A helical surface that mixes exposed hydrophobic side chains with acids and bases poses a double problem: a binder has to cover the nonpolar patches without leaving the neighboring charges short of partners or water. The site on this target, a DUF6884 domain-containing protein from Thermoactinomyces, was such a surface, and the binder was a nanobody.

Target sequence: MKIAFVSCSKMKREIRCPACEMFTSALFRKAFSYCKDHYDQVYILSAHYGLLHEKQMIAPFDRAMRQLSASQRRDWAVRVHIQLLDQLRKQSIAWEEIELVAFYAGEDYRTFLIELFPETIPVVVPLAGLPIGKQLRFFKEQGY

Starting nanobody: EVQLVESGGGLVQAGGSLRLSCVASGIGANLDGMAWYRQPPGNERDWVATIYYEYTKYADSVKGRFTVSRDNAKNTLYLQMNSLEPEDTATYYCWDALEDIWGQGTLVTVSS

Predicted complex (target, then binder):
């Protein structure tokens, strides 16, 4: 089983809606659609909510990862890790069934979270180091 | 509303042991996804351990010395601390990560 994480965007709707509909930036929409086609599960990373399932009903929020201290980002990562374990358990998925974890998220979101995965689970950051324009080009070239 | 209360802190000599308790109470309280943190005097909180059902993970600084466990019948989370060092001096907190609720903390002082 392959899992992808997509960070949320600053641009958001102003009403309560499913998480996958909340974030309106071109980068988020392309990354989310791409990951839905290429991974078995896709989760959204939010500085406010932690780990979001795509259908989870959420209210808009005004909190960014860059506003958090390093200590707060570590706390956030621990919460996301526990939330993921809870999501997998609810679906009767054993931790050992995970083949790959992919991050479509900036360093603020992924750095401390990656440290919490067992070394036996491969972690990839497919667009690491690419500026936003090159990330958008990657998705466009894939048909997104 | 969920409430968490830590206890079992105190003064102990280096090399000694303590067992901390965290009792969860209130509607919806459970111990499914919990963490222990500590805040040394004058410093930020540091993660110590995570427990989710049978899954446990420890910070490198406490591996092999600390063990997290729980007793669901008593709705209590434990942190067994062995081979204590002066650097383990801190206020220890339990955290319900799913509900985002912290306890008030229990002080541990490890003397030379």
């Amino acid at each position: 089983m392959k899992i992808a994480f997509v960070s949320c965007s600053k641009m958001k709707r102003e009403i309560r809606c499913p998480a996958c509909e909340m974030f309106t930036s071109a980068l988020f929409r392309k990354a989310f659609s791409y990951c839905k086609d290429h991974y078995d599960q896709v989760y959204i990373l939010s500085a406010h909510y932690g780990l979001l399932h795509e259908k989870q009903m959420i209210a808009p929020f005004d909190r960014a990862m860059r506003q958090l201290s390093a200590s707060q980002r570590r706390d956030w990562a621990v919460r996301v890790h526990i939330q993921l374990l809870d999501q997998l358990r609810k679906q009767s998925i054993a931790w050992e069934e995970i083949e790959l974890v992919a991050f479509y998220a900036g360093e603020d979101y992924r750095t401390f979270l990656i440290e919490l995965f067992p070394e036996t689970i491969p972690v990839v950051v497919p667009l690491a180091g690419l500026p936003i324009g090159k990330q958008l080009r990657f998705f466009k070239e894939q048909g997104y | 509303e969920v409430q968490l209360v830590e206890s079992g802190g105190g003064l102990v000599q280096a090399g000694g042991s303590l067992r901390l308790s965290c009792v969860a109470s209130g509607i919806g309280a459970n111990l499914d996804g919990m963490a222990w943190y500590r805040q040394p005097p004058g410093n930020e909180r540091d993660w110590v351990a995570t427990i989710y059902y049978e899954y446990t993970k420890y910070a490198d600084s406490v591996k092999g010395r600390f063990t997290v466990s729980r007793d669901n019948a008593k709705n209590t989370l434990y942190l067994q601390m062995n081979s204590l060092e002066p650097e383990d001096t801190a206020t220890y907190y339990c955290w319900d990560a799913l509900e985002d609720i912290w306890g008030q903390g229990t002080l541990v002082t490890v003397s030379s």

Every structure and every effect on binding described here came from computation, with nothing measured experimentally. Numbering is sequential along each chain rather than by an antibody scheme.

At the start, the binder's CDR2 lay along target H81, I82, L85, D86 and R89, while CDR3 covered target V78, R79, I82 and Q83. In the framework, Y37 hydrogen-bonded to target D75, and W47 rested against target V78 and L116. Each candidate was made by editing the incumbent, the best binder so far, and was compared with it.

## Candidate 1

Y53->A + L98->V shortened a tyrosine lying against target R89 and a leucine touching target I82, Q83 and D86. Predicted affinity decreased, and the starting design stayed. The smaller side chains only grazed the target, and binder A97 lost its backbone hydrogen bond to target R79. Reduced coverage was a plausible cause, though neither edit was isolated.

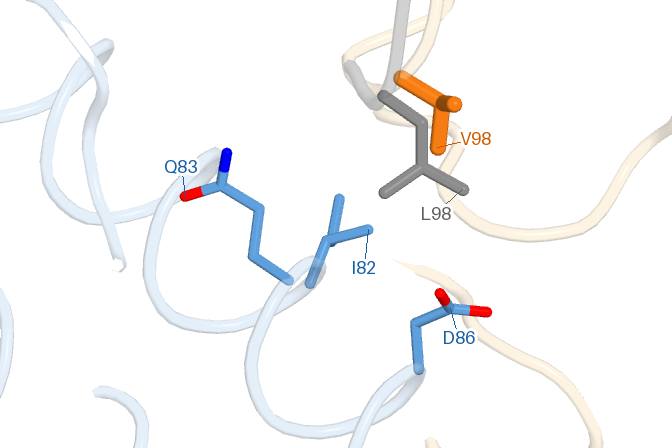
L98->V beside target I82, Q83 and D86, with the old side chain gray, the new one orange and target residues blue. Only one of the repeated predictions is pictured each time, with dashes for its possible hydrogen bonds; the text goes by what most predictions agree on, which may be fewer bonds.

## Candidate 2

In Y52->L + Y53->F, the first tyrosine had touched target L85, D86 and R89 and hydrogen-bonded to D86, while the second had touched R89. Predicted affinity decreased sharply, so the pair was dropped. Binder F53 kept its contact, but L52 reached only target L85. Leucine has no hydroxyl to offer a carboxylate, which probably contributed.

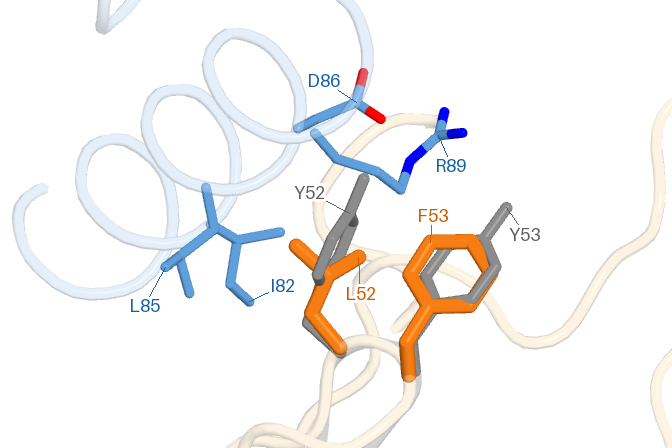
Y52->L + Y53->F near target I82, L85, D86 and R89.

## Candidate 3

A35->V + K57->L changed a CDR1 alanine that scarcely reached target V78 and a CDR2 lysine resting on target L116. Predicted affinity increased, and this became the incumbent. Binder V35 now sat against target V78, and L57 kept the lysine's partner. Both edits presented nonpolar side chains to nonpolar surface, a likely benefit despite some contacts lost elsewhere.

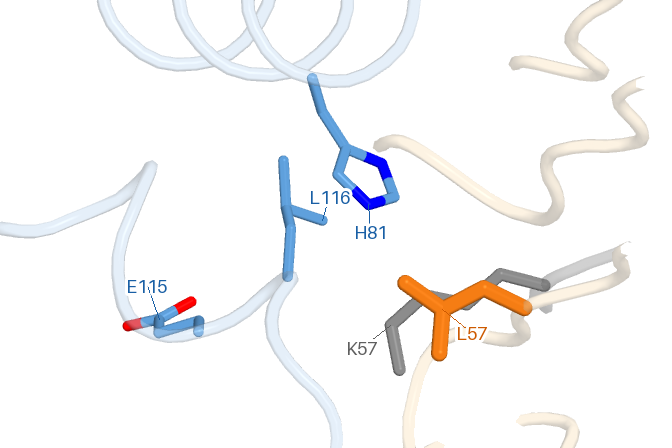
K57->L with target H81, E115 and L116.

## Candidate 4

L57->W + A97->Y enlarged the leucine beside target L116 and a CDR3 alanine whose backbone hydrogen-bonded to target R79. The result was a decrease in predicted affinity, and neither edit was kept. Binder W57 met target H81, L85 and W95, while Y97 touched target I82 and hydrogen-bonded to D86. However, binder Y55 left target H81 and L85, and binder L98 left target I82, suggesting that the new rings displaced their neighbors.

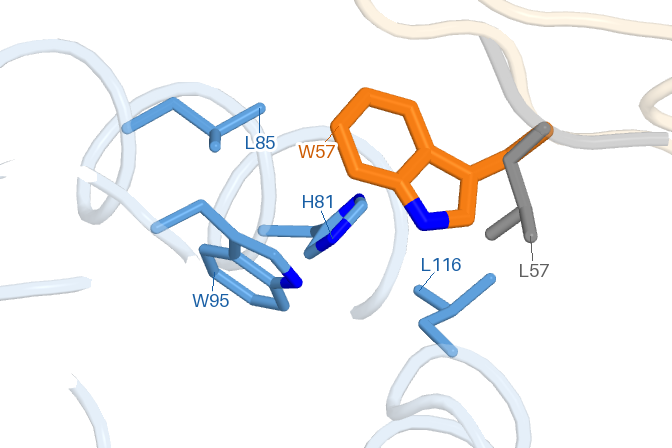
L57->W among target H81, L85, W95 and L116.

## Candidate 5

V35->I + L98->R replaced the valine on target V78 and the leucine on target I82 and Q83. Predicted affinity was essentially unchanged, so the incumbent stood. Binder I35 extended to target I82, and R98 formed a salt bridge with target D86. These gains may have been cancelled as binder W95 and A97 lost interactions with target R79.

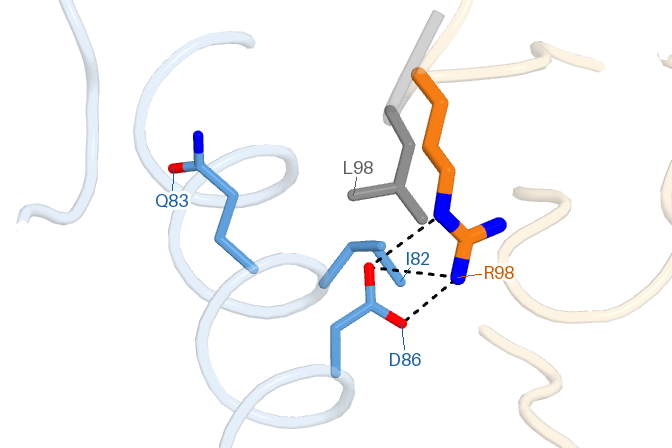
L98->R beside target I82, Q83 and D86.

## Candidate 6

Y53->M + Y55->W exchanged one tyrosine next to target R89 and another against target H81, L85 and W95. Predicted affinity decreased, and both tyrosines stayed. Binder M53 kept its partner, and W55 spread over target L85, L88, R89, A94 and W95. That broader footprint apparently did not repay losses elsewhere, including binder L57's contact with target L116.

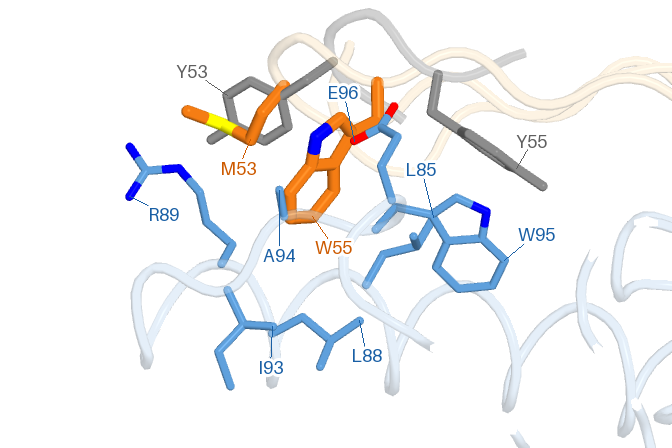
Y53->M + Y55->W with target residues including L85, R89 and W95.

## Candidate 7

T50->D + D100->K altered a threonine touching target I82 and an aspartate just within reach of target R79. A large decrease in predicted affinity ruled the pair out. Binder D50 placed a carboxylate against the hydrophobic target I82, and K100 brought a positive charge close to target R79. Either the cost of dehydrating the acid or the repulsion could have been responsible.

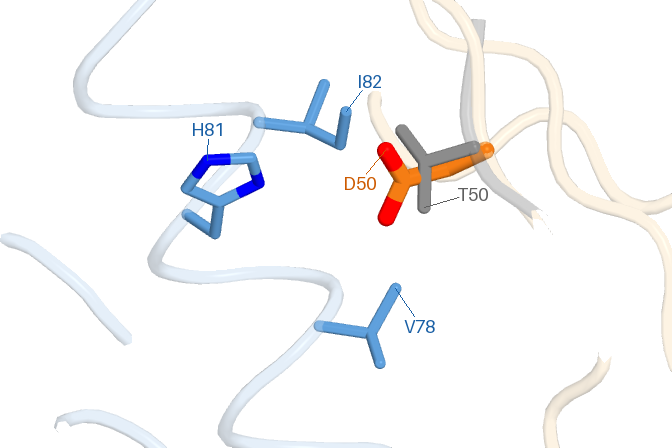
T50->D near target V78, H81 and I82.

## Candidate 8

Y53->H + L98->M substituted the tyrosine at target R89 and the leucine at target I82 and Q83. Predicted affinity increased, and both edits were carried forward. Binder H53 stayed against target R89, while M98 merely brushed target I82, so the edited residues' contacts did not explain the gain. Neighbors may have helped: binder Y55 gained a hydrogen bond to the backbone of target R89, and binder W47 reached target H81.

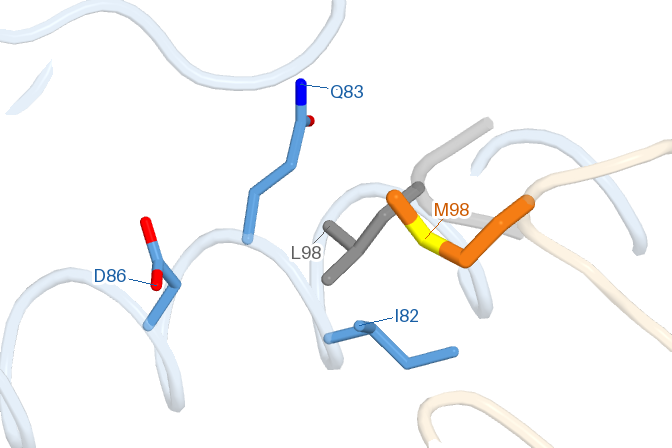
L98->M beside target I82, Q83 and D86.

## Candidate 9

Y55->D + M98->L changed the methionine near target I82 and a tyrosine that touched target L85, R89 and W95 while hydrogen-bonding to the backbone of R89 and I93. Predicted affinity decreased greatly, leaving the incumbent in place. Binder L98 regained target I82, Q83 and D86, but D55 made only glancing contact. A short, charged side chain was probably a poor substitute for a ring on this largely nonpolar patch.

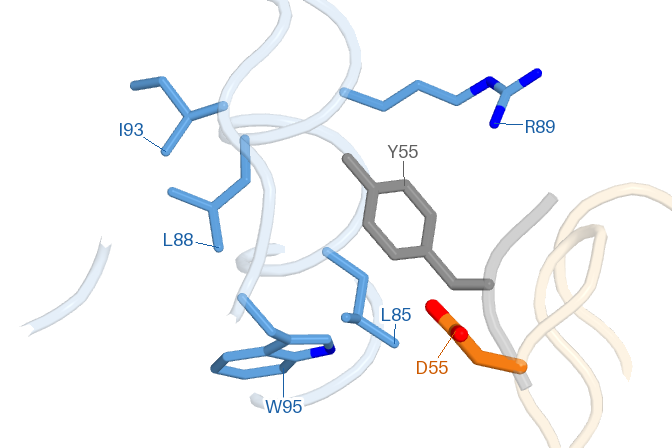
Y55->D with target L85, L88, R89, I93 and W95.

## Candidate 10

Y55->H + L57->I replaced that same tyrosine and the leucine now lying against target H81, L85 and W95. The pair was discarded after a steep decrease in predicted affinity. Binder H55 had no consistent contact, and I57 retained only target H81. The smaller ring and the earlier branch point seemed to leave target L85 and W95 poorly covered.

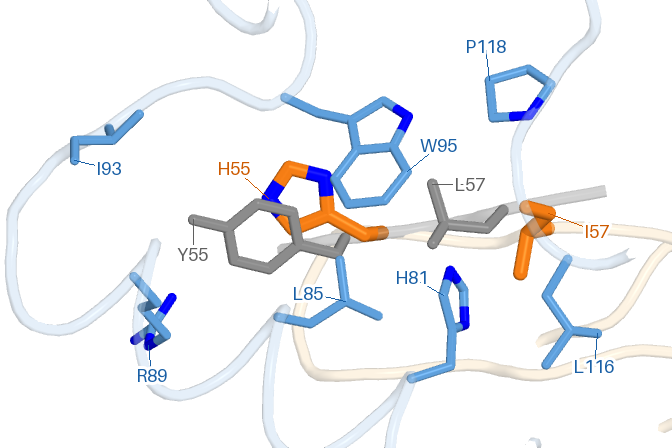
Y55->H + L57->I amid target residues including H81, L85, R89 and W95.

## Candidate 11

L57->Y + W95->F edited the leucine on target H81, L85 and W95, along with the binder's own W95, which touched target D75, V78 and R79. Predicted affinity decreased markedly, and the incumbent held. Binder Y57 kept target H81 and L85, whereas F95 made no lasting contact. Losing the large indole from CDR3 was a likely cost, although the tyrosine may have shared the blame.

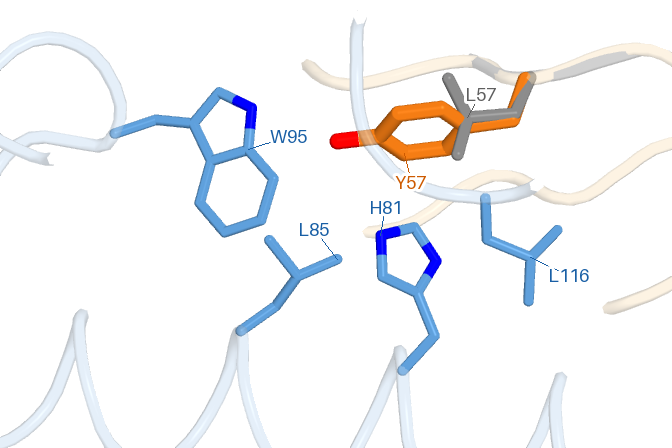
L57->Y near target H81, L85, W95 and L116, with the old binder laid onto the new pose.

## Candidate 12

L57->V + A97->D shortened the leucine against target H81, L85 and W95 and added a charge where the binder's backbone hydrogen-bonded to target R79. Predicted affinity decreased severely, and neither edit survived. The binder could not be placed reliably, so no contacts were available to explain the result.

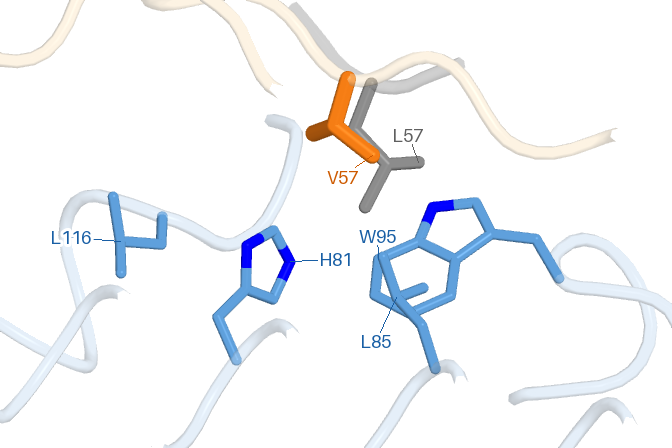
L57->V with target H81, L85, W95 and L116.

## Candidate 13

In Y52->L + L57->T, the tyrosine had touched target I82, L85 and D86, hydrogen-bonding to the last, and the leucine had covered target H81, L85 and W95. The decrease in predicted affinity was large, and the incumbent remained. Binder L52 kept the same neighbors without the hydrogen bond, while T57 hardly reached target H81. Together with candidate 2, this suggested that nonpolar contact alone was insufficient at position 52.

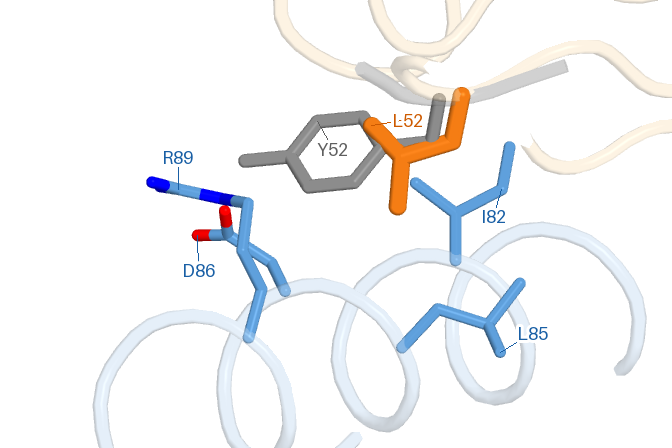
Y52->L beside target I82, L85, D86 and R89.

## Candidate 14

Y52->M + Y55->G replaced the tyrosines that hydrogen-bonded to target D86 and to the backbone of target R89 and I93, respectively. Predicted affinity decreased steeply, and the edits were dropped. No dependable binding arrangement emerged. Removing both rings and their hydroxyls was a plausible cause, but contacts could not confirm it.

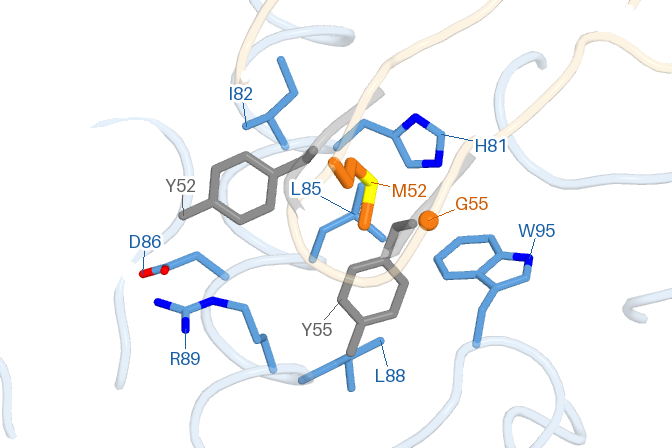
Y52->M + Y55->G laid onto the earlier design's pose, near target residues including I82, L85, D86, R89 and W95.

## Candidate 15

Y55->F + L57->T removed the hydroxyl from the tyrosine bonded to the target backbone and changed the leucine on target H81, L85 and W95. Predicted affinity decreased, so the incumbent stayed. Binder F55 took over the leucine's former partners, while T57 only skimmed target H81 and L116. Keeping a large hydrophobic ring may explain why the loss was milder than in candidates with aspartate, histidine or glycine at 55.

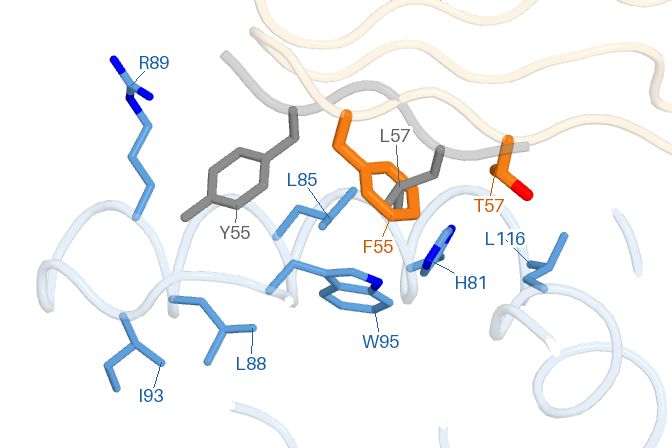
Y55->F + L57->T with target residues including H81, L85, W95 and L116.

## Candidate 16

V35->T + Y52->W introduced a hydroxyl where valine met target V78 and enlarged the ring that touched target I82, L85 and D86. With predicted affinity greatly decreased, the pair was set aside. The modelled placement was too uncertain to supply a reason, leaving polarity at 35 and crowding at 52 as possibilities only.

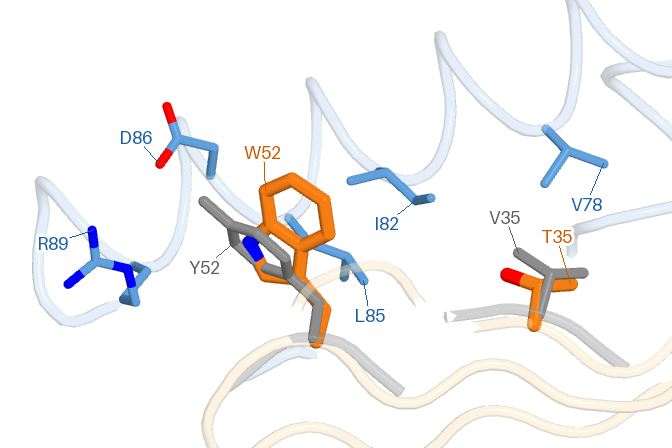
V35->T + Y52->W laid onto the earlier design's pose, beside target V78, I82, L85, D86 and R89.

## Candidate 17

G33->A + L57->F changed a CDR1 glycine at the edge of target I82 and the leucine on target H81, L85 and W95. Predicted affinity increased, making this the incumbent. Binder A33 remained marginal, but F57 kept the leucine's partners and added target P118. Binder Y37 also gained contact with target D75, although Y55 lost its bond to the backbone of target R89. The phenyl ring probably filled the patch well, but its effect was not separated from the alanine's.

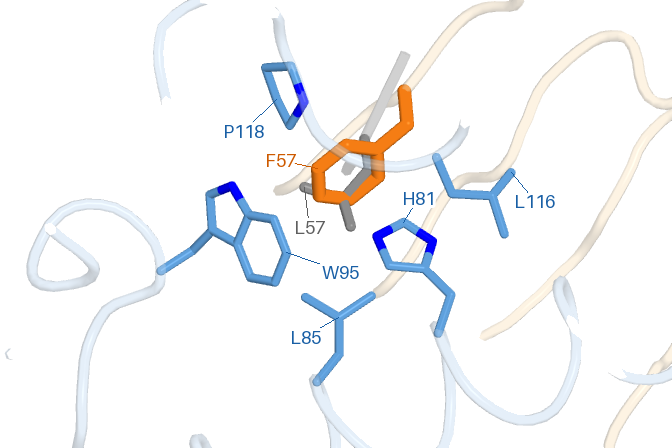
L57->F among target H81, L85, W95, L116 and P118.

## Candidate 18

T50->V + A97->Y replaced the threonine on target I82 and the alanine whose backbone bonded to target R79. Predicted affinity decreased, and the edits were not retained. Both new side chains touched target I82, but the backbone bond vanished, and binder Y37 lost its hydrogen bonds to the backbone of target R74 and D75. As in candidate 4, bulk at 97 may have shifted the fit.

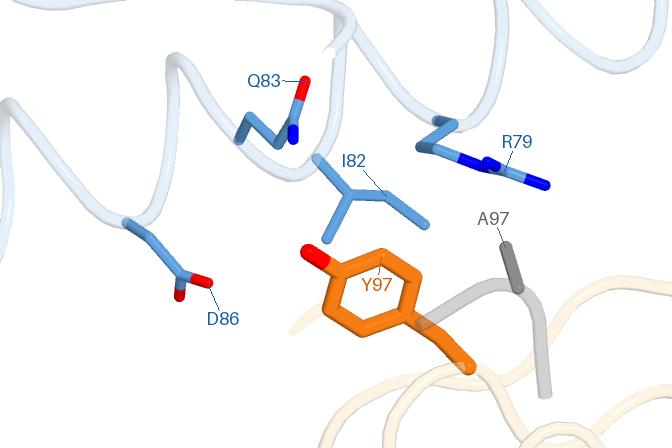
A97->Y beside target R79, I82, Q83 and D86.

## What the predictions favored

Candidate 17 was the best design overall, with a large increase in predicted affinity over the start. It carried G33->A + A35->V + Y53->H + K57->F + L98->M.

Final nanobody: EVQLVESGGGLVQAGGSLRLSCVASGIGANLDAMVWYRQPPGNERDWVATIYHEYTFYADSVKGRFTVSRDNAKNTLYLQMNSLEPEDTATYYCWDAMEDIWGQGTLVTVSS

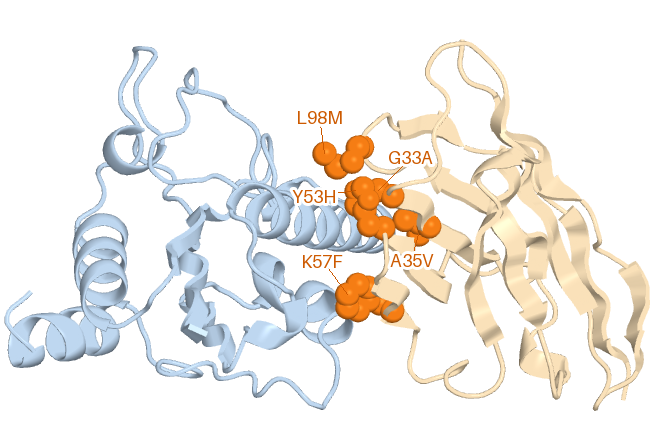
The whole final complex, with the target pale blue, the binder pale orange and side chains that differ from the start as orange spheres.

Because edits came in pairs, preferences at single positions remained inferences. The predictions favored a fitted hydrophobic center: binder V35, W47 and W95 over target V78, and binder F57 against target H81, L85, W95 and P118. Leucine also served at 57, whereas candidates with tryptophan, tyrosine or a beta-branched residue there fared worse.

Tyrosine was favored at binder 52 and 55, probably because it combined a broad ring with hydrogen bonding. In the final model, Y52 bonded to target D86, and Y55 to target E96 and the backbone of target W95. Histidine at 53 and methionine at 98 were favored together. Around this center, binder R45, D46, E54 and D100 formed salt bridges with target D75, R74, R89 and R79, respectively.

The predictions disfavored shrinking the aromatic side chains at binder 52, 55 and 95, or exchanging the small A97 for tyrosine or aspartate. They likewise favored keeping threonine at 50 and aspartate at 100, avoiding an acid against target I82 and a positive charge beside target R79.